Researcher: The surface this minibinder covers is mostly loops, bordered by strand and helix residues, on a bleomycin resistance protein from Bacteroidota.

Target sequence: MLTDIHPKLPMRDKAATKAYYVDQLGFSLFGSADYAGYLMVGLDQIQIHFFEYADLDPLENYGQVYIRTNAIDELYQSFLDRNIPIHPNAPLETKPWGQREFSVLDPDSNLLTFGQGS

Starting binder: GVYLMRSLGVPLEERRRVAEVLQRGIRSPDAAVRRSAVDAARSVIRRAVERNPNLSASIRRAVDHQDRALEEVAARPPPTEATAEQFTAAVVN

This is the structural model for those sequences.
């Protein structure tokens, strides 16, 4: 039986990624912070992992995750209240297929889309 | 829609140039400088839209969203360098 999946995204600067996910988004460090070139963060039921890729061109990065939530309106408002920039092309909106979604970019242009069904 | 410039076929070098223009201008205390930076980005998008006469409704909604966000930044600049960088990245993505 498979038990979990954790996305792995590139990061250019571990300290910058940590500051964004932990200090701004409210994730917690998962595991030891002494893993060279690697970072693991968790919040609620999910984890996101990062591998160091110092030469990443963020303009060519397609790293992305879809994160489901049961409280998307509250989450969106909390991001606004914390001055977390919302992707200007992806404000909170109900899509034609019934999903309510919004997106943000992290420091390396990884895309985080948050969504809730009907 | 979140990869608007890429979806419209805007080349990497043009996206990079717009990113530099936005980074230099969108936090200026001078509204004319902010307007100039925003208009550079808007101009690239409008030219790309003109080259694509049969855009999907989804892409047209994304164009409208970005246009409104650019107007807001011209009026009220991002409060920090970090938020300006994130906004710039989103526009040129």
């Amino acid at each position: 039986m498979l038990t979990d999946i954790h996305p792995k995204l590139p990061m250019r600067d571990k300290a910058a990624t940590k500051a964004y996910y932990v200090d701004q988004l409210g994730f917690s460090l998962f595991g030891s912070a002494d893993y060279a070139g690697y970072l693991m963060v968790g919040l609620d039921q999910i984890q996101i992992h990062f591998f160091e890729y110092a030469d990443l061109d963020p303009l060519e990065n397609y790293g992305q995750v879809y994160i489901r939530t049961n409280a998307i309106d509250e989450l969106y408002q909390s991001f606004l209240d914390r001055n977390i920039p919302i992707h200007p092309n992806a404000p909170l909106e109900t899509k034609p297929w019934g999903q309510r979604e919004f997106s943000v970019l992290d420091p390396d242009s990884n895309l985080l889309t948050f969504g809730q069904g009907s | 829609g979140v990869y608007l410039m890429r979806s419209l076929g805007v080349p990497l070098e043009e996206r990079r140039r717009v990113a530099e223009v936005l980074q230099r201008g969108i936090r200026s205390p001078d509204a004319a400088v902010r307007r100039s930076a925003v208009d550079a980005a808007r101009s690239v998008i409008r030219r790309a839209v003109e080259r694509n006469p049969n855009l999907s409704a989804s892409i047209r909604r994304a164009v409208d969203h970005q246009d409104r966000a650019l107007e807001e930044v011209a009026a009220r600049p991002p409060p920090t360098e970090a938020t300006a960088e994130q906004f710039t990245a989103a526009v040129v993505n």

How do they meet?

Modeller: The binder's N-terminal region lies against target D57 to Y62, H87 and L111, while helices 4 and 5 cover target P85 to E93. The structures are computed, so every effect on binding is a prediction, not a measurement.

Researcher: Binder R61, in helix 4, forms a salt bridge with target E93. Does R61M enhance affinity over the start?

Modeller: No, predicted affinity is comparable, so arginine stays. Methionine rests against target E93, K95 and P96, which may offset the lost charge pair.

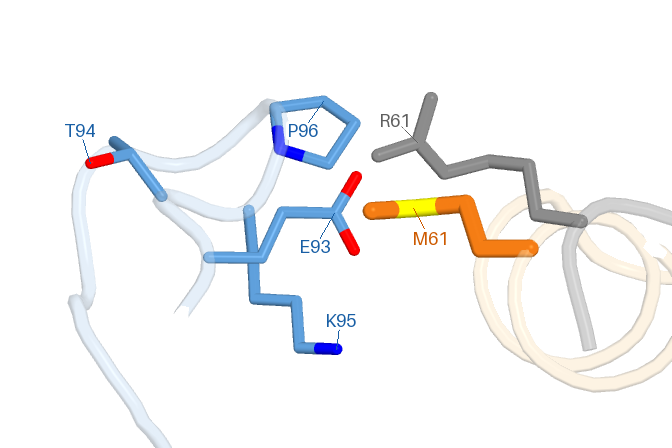
R61M beside target E93, K95 and P96, with the old side chain gray, the new one orange and target residues blue. The close-ups each come from a single predicted structure, whose polar contacts are dashed; the text counts only contacts that most of the models share.

Researcher: R61K+H65Y also changes binder H65, which touches target N89 and P91 and hydrogen-bonds to E93. My colleague expects poorer binding. Do you?

Modeller: No, predicted binding is stronger, making this the best design so far. Lysine keeps the salt bridge, and tyrosine keeps histidine's contacts. Binder Q66 adds a backbone hydrogen bond to target N89 and binder V92 meets target L59, though binder L4 loosens. The larger ring may fit better, but neither swap alone can take the credit.

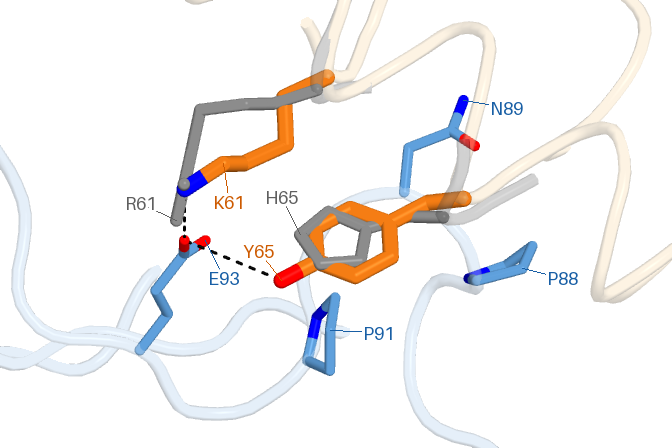
R61K+H65Y with target P88, N89, P91 and E93.

Researcher: Is binding preserved when Y65D takes that ring away from target N89, P91 and E93?

Modeller: No, it is predicted to fall. Aspartate only grazes target P88 and N89. It probably covers too little of the loop, and target E93 may repel its charge.

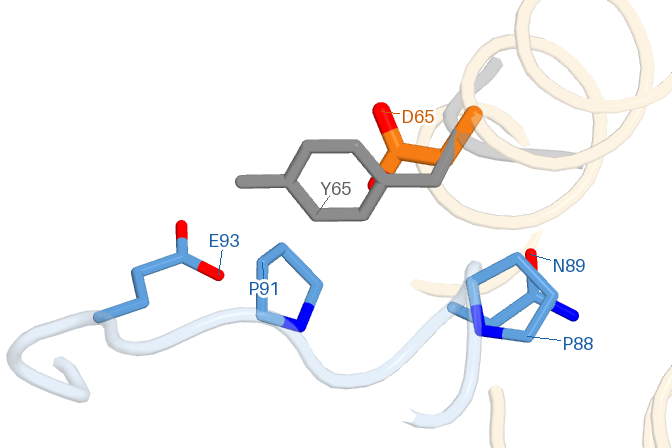
Y65D with target P88, N89, P91 and E93.

Researcher: Binder A90, in helix 5, sits against target H87 and P88. Does A90L enhance affinity?

Modeller: No, predicted affinity is greatly diminished. The mutant cannot be placed reliably on the target, so its contacts are unknown. Leucine may simply be too large here.

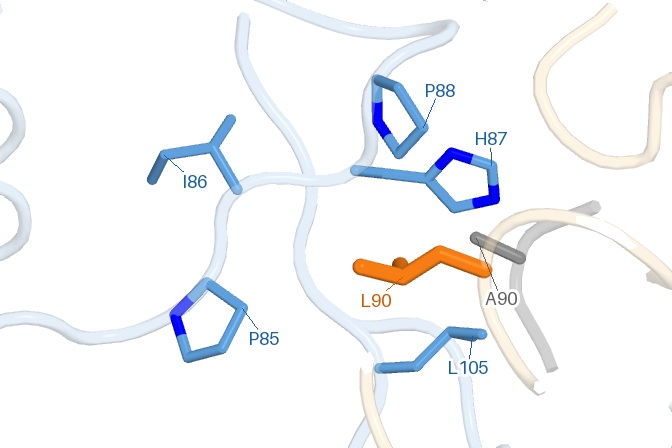
Binder A90L with target P85, H87, P88 and L105.

Researcher: Binder V2, in the opening loop, touches target H87 and L111. Binder R16, in helix 2, pairs with target D57 and touches L59. Is V2E+R16V weaker, as my colleague suspects?

Modeller: Yes, much weaker in the prediction. Glutamate keeps the old contacts, reaches target A90 and hydrogen-bonds to S103, while valine retains only target L59. The lost salt bridge or a partly buried charge could be responsible; the pair doesn't separate them.

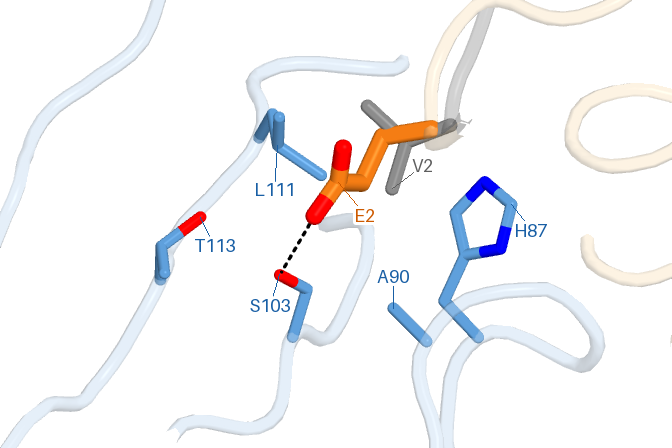
V2E with target H87, A90, S103 and L111.

Researcher: Binder K61 holds the salt bridge to target E93. Is binding preserved with K61Y?

Modeller: No, predicted binding drops sharply. Tyrosine hardly reaches E93, and binder Q66 loses some contact with target N89. Since methionine is tolerated in the starting design, the rigid ring may matter more than the missing charge.

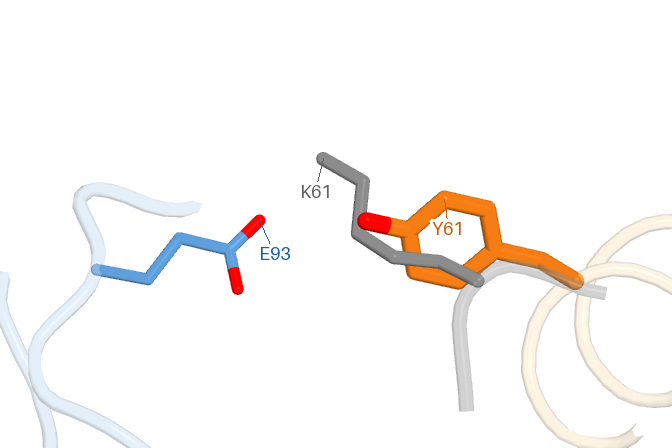
K61Y with target E93.

Researcher: Binder T83, in helix 5, touches target P85. Does T83M improve on the best design so far?

Modeller: No, modelled affinity is comparable, so threonine stays. Methionine also reaches target N83, while binder V92 leaves target L59, perhaps an even trade.

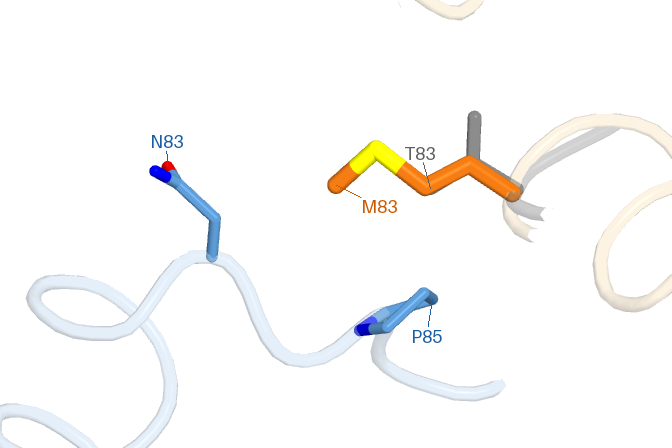
T83M with target N83 and P85.

Researcher: Binder L4, in helix 1, now only brushes target N89. My colleague thinks L4Y binds more poorly. Your opinion?

Modeller: The prediction agrees, by a wide margin. Tyrosine finds no lasting contact, binder Y3 leaves target L111, and binder Q66 loses a hydrogen bond to target N89. The ring plausibly unsettles its neighbours.

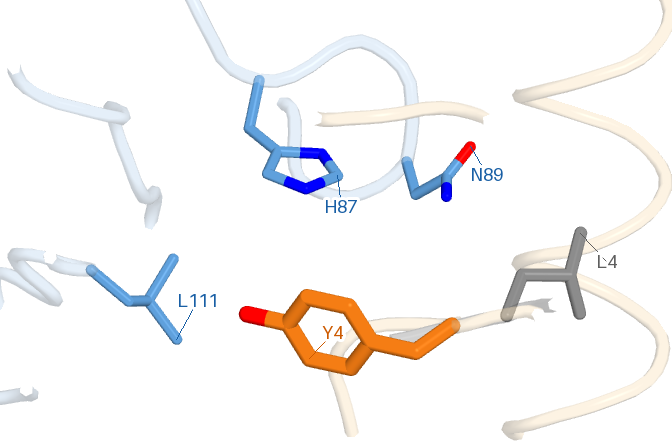
L4Y with target H87, N89 and L111.

Researcher: A90G removes the binder's methyl group from against target H87 and P88. Is binding preserved?

Modeller: Preserved and improved, the prediction says, so this becomes the best design so far. Glycine lightly skims target H87, P88, N89 and L105, and the added contacts of binder Q66 and V92 lapse. Contacts don't explain the gain, but the leucine result also suggests that space is tight.

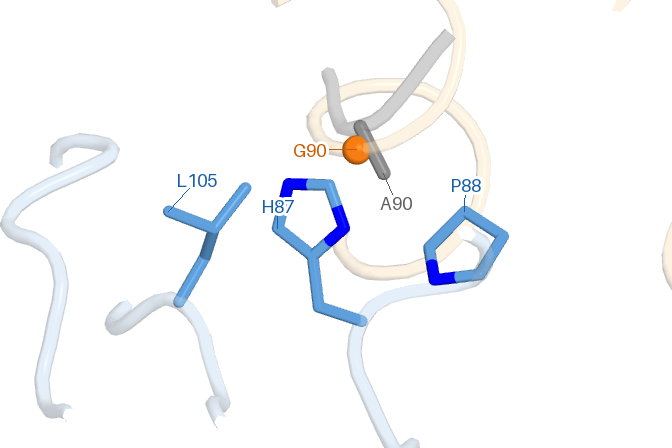
Binder A90G with target H87, P88 and L105.

Researcher: Binder Q86, in helix 5, lies against target Y20 and P85. Does Q86E enhance affinity?

Modeller: No, computed affinity is diminished. Glutamate keeps only P85, and may pay for shedding water without gaining a charged partner.

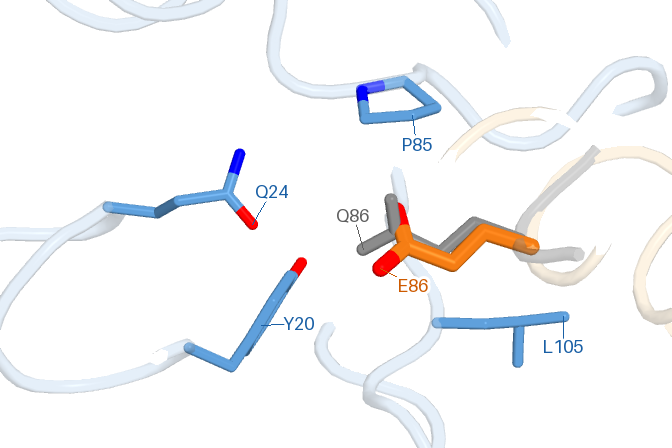
Q86E with target Y20, Q24, P85 and L105.

Researcher: Binder A69, in helix 4, touches target P88. Is A69S weaker, as my colleague believes?

Modeller: No, predicted binding is comparable, and alanine stays. Serine keeps the contact and hydrogen-bonds to that proline's backbone, perhaps merely replacing a bond to water.

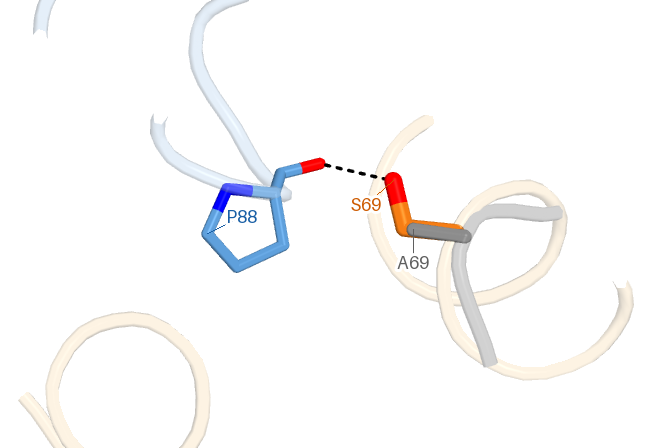
A69S with target P88.

Researcher: Binder A62, in the same helix, scarcely reaches target N89. Does A62L preserve binding?

Modeller: No, modelled binding is reduced. Leucine presses on N89, but binder V2's backbone hydrogen bond moves from target H87 to N89. Binder Q66 loses its hydrogen bond, and binder Y3 trades target L111 for Q64. The bulk seems to shift the interface.

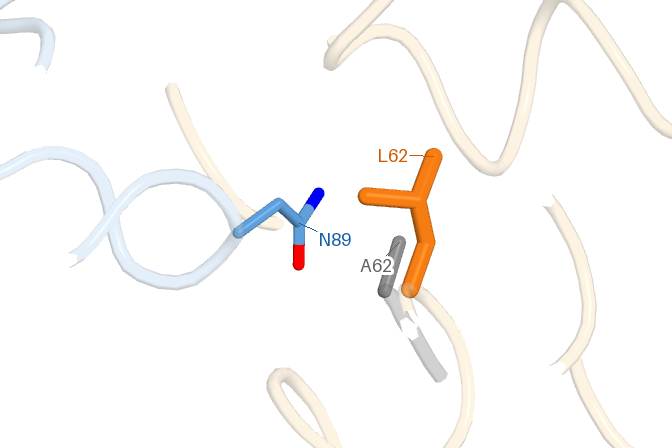
A62L with target N89.

Researcher: Q86N shortens the binder side chain lying against target Y20 and P85. Is affinity enhanced?

Modeller: Yes, predicted affinity rises, and this mutant is now the best design so far. Asparagine gives up Y20, keeps P85 and hydrogen-bonds to the backbone of target L105. Binder V92 regains target L59, and binder N93 hydrogen-bonds to target H87. The shorter amide probably lines up better with the target backbone.

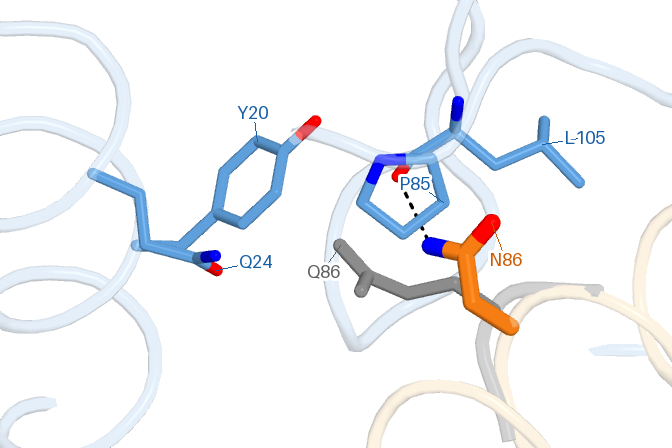
Q86N with target Y20, Q24, P85 and L105.

Researcher: N86W replaces that amide beside target P85 and L105. My colleague expects weaker binding. Is that so?

Modeller: Yes, it is predicted to be far weaker. Tryptophan touches target Y20 and P85 but loses the backbone bond. Binder Y3 also loses a hydrogen bond to target Q64, and binder V92 leaves target L59. Bulk apparently cannot replace a well-placed polar group.

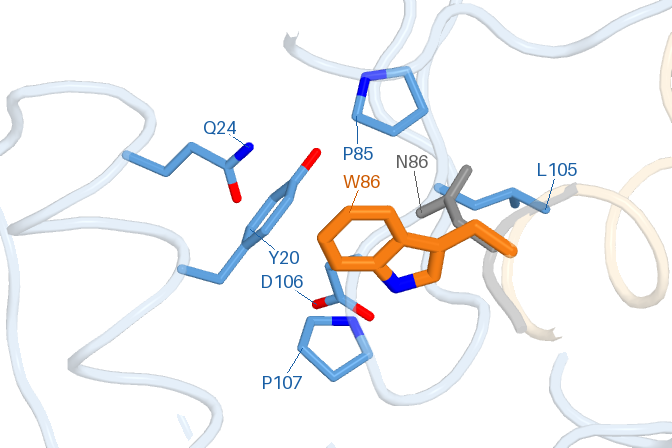
N86W with target Y20, P85, L105 and P107.

Researcher: Binder T83 now just grazes target P85. Is binding preserved with T83V?

Modeller: Yes, essentially preserved in the prediction, and threonine stays. Valine makes the same faint contact, suggesting that the hydroxyl contributes little.

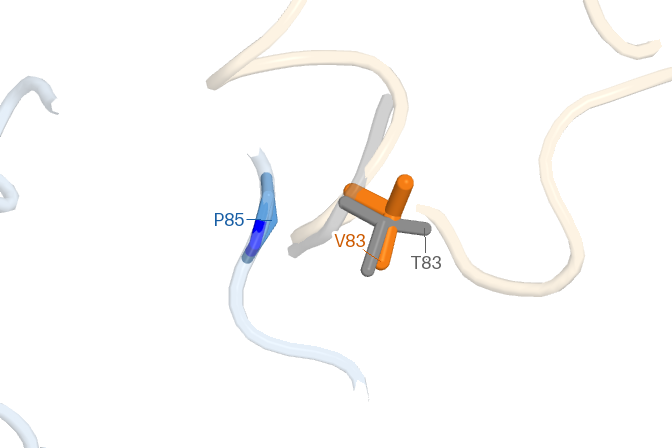
T83V with target P85.

Researcher: Binder R51, in helix 3, and A75, in helix 4, make no lasting target contact. Does R51A+A75Q enhance affinity?

Modeller: No, expected affinity is comparable, so neither swap is kept. Binder V92 leaves target L59, but both new residues stay off the target, which probably explains the indifference.

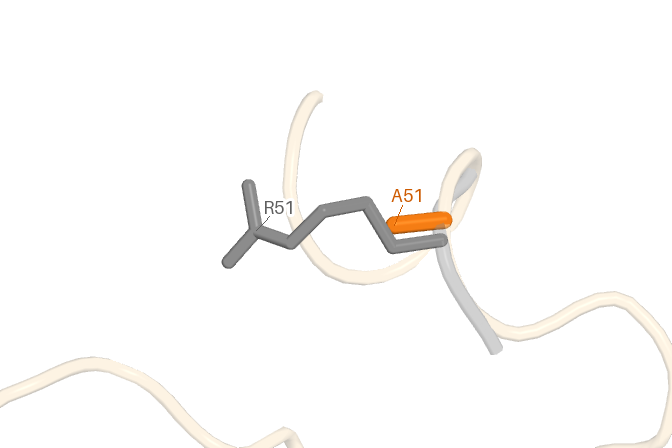
R51A, with no target residue near enough to draw.

Researcher: Which design is best overall?

Modeller: The one carrying R61K+H65Y+Q86N+A90G. It is predicted to bind far better than the start, with a confidently modelled interface.

Final sequence: GVYLMRSLGVPLEERRRVAEVLQRGIRSPDAAVRRSAVDAARSVIRRAVERNPNLSASIRKAVDYQDRALEEVAARPPPTEATAENFTAGVVN

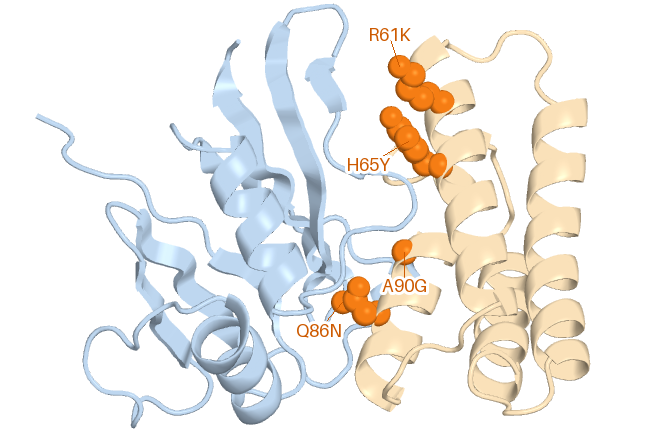
The final complex, with the target pale blue, the binder pale orange and side chains that differ from the start as orange spheres.

Researcher: What does this target want from a binder?

Modeller: The predictions favor a close, uncrowded fit along target P85 to E93. On the binder, that means a flexible side chain such as lysine at 61, a ring at 65, a small residue at 69, a short neutral amide at 86 and glycine at 90. Binder Q66 and F87, never varied, hold target N89 and P88, while binder 83 tolerates both alternatives tried.

The favored design also keeps binder V2 and Y3 against target L111, binder R6 and R15 bonded to the backbone around target L59, binder L12 against that leucine, and binder R16 paired with target D57.

The predictions argue against added bulk at binder 4, 62, 86 and 90, tyrosine at 61, acids at 65 and 86, and the V2E+R16V combination.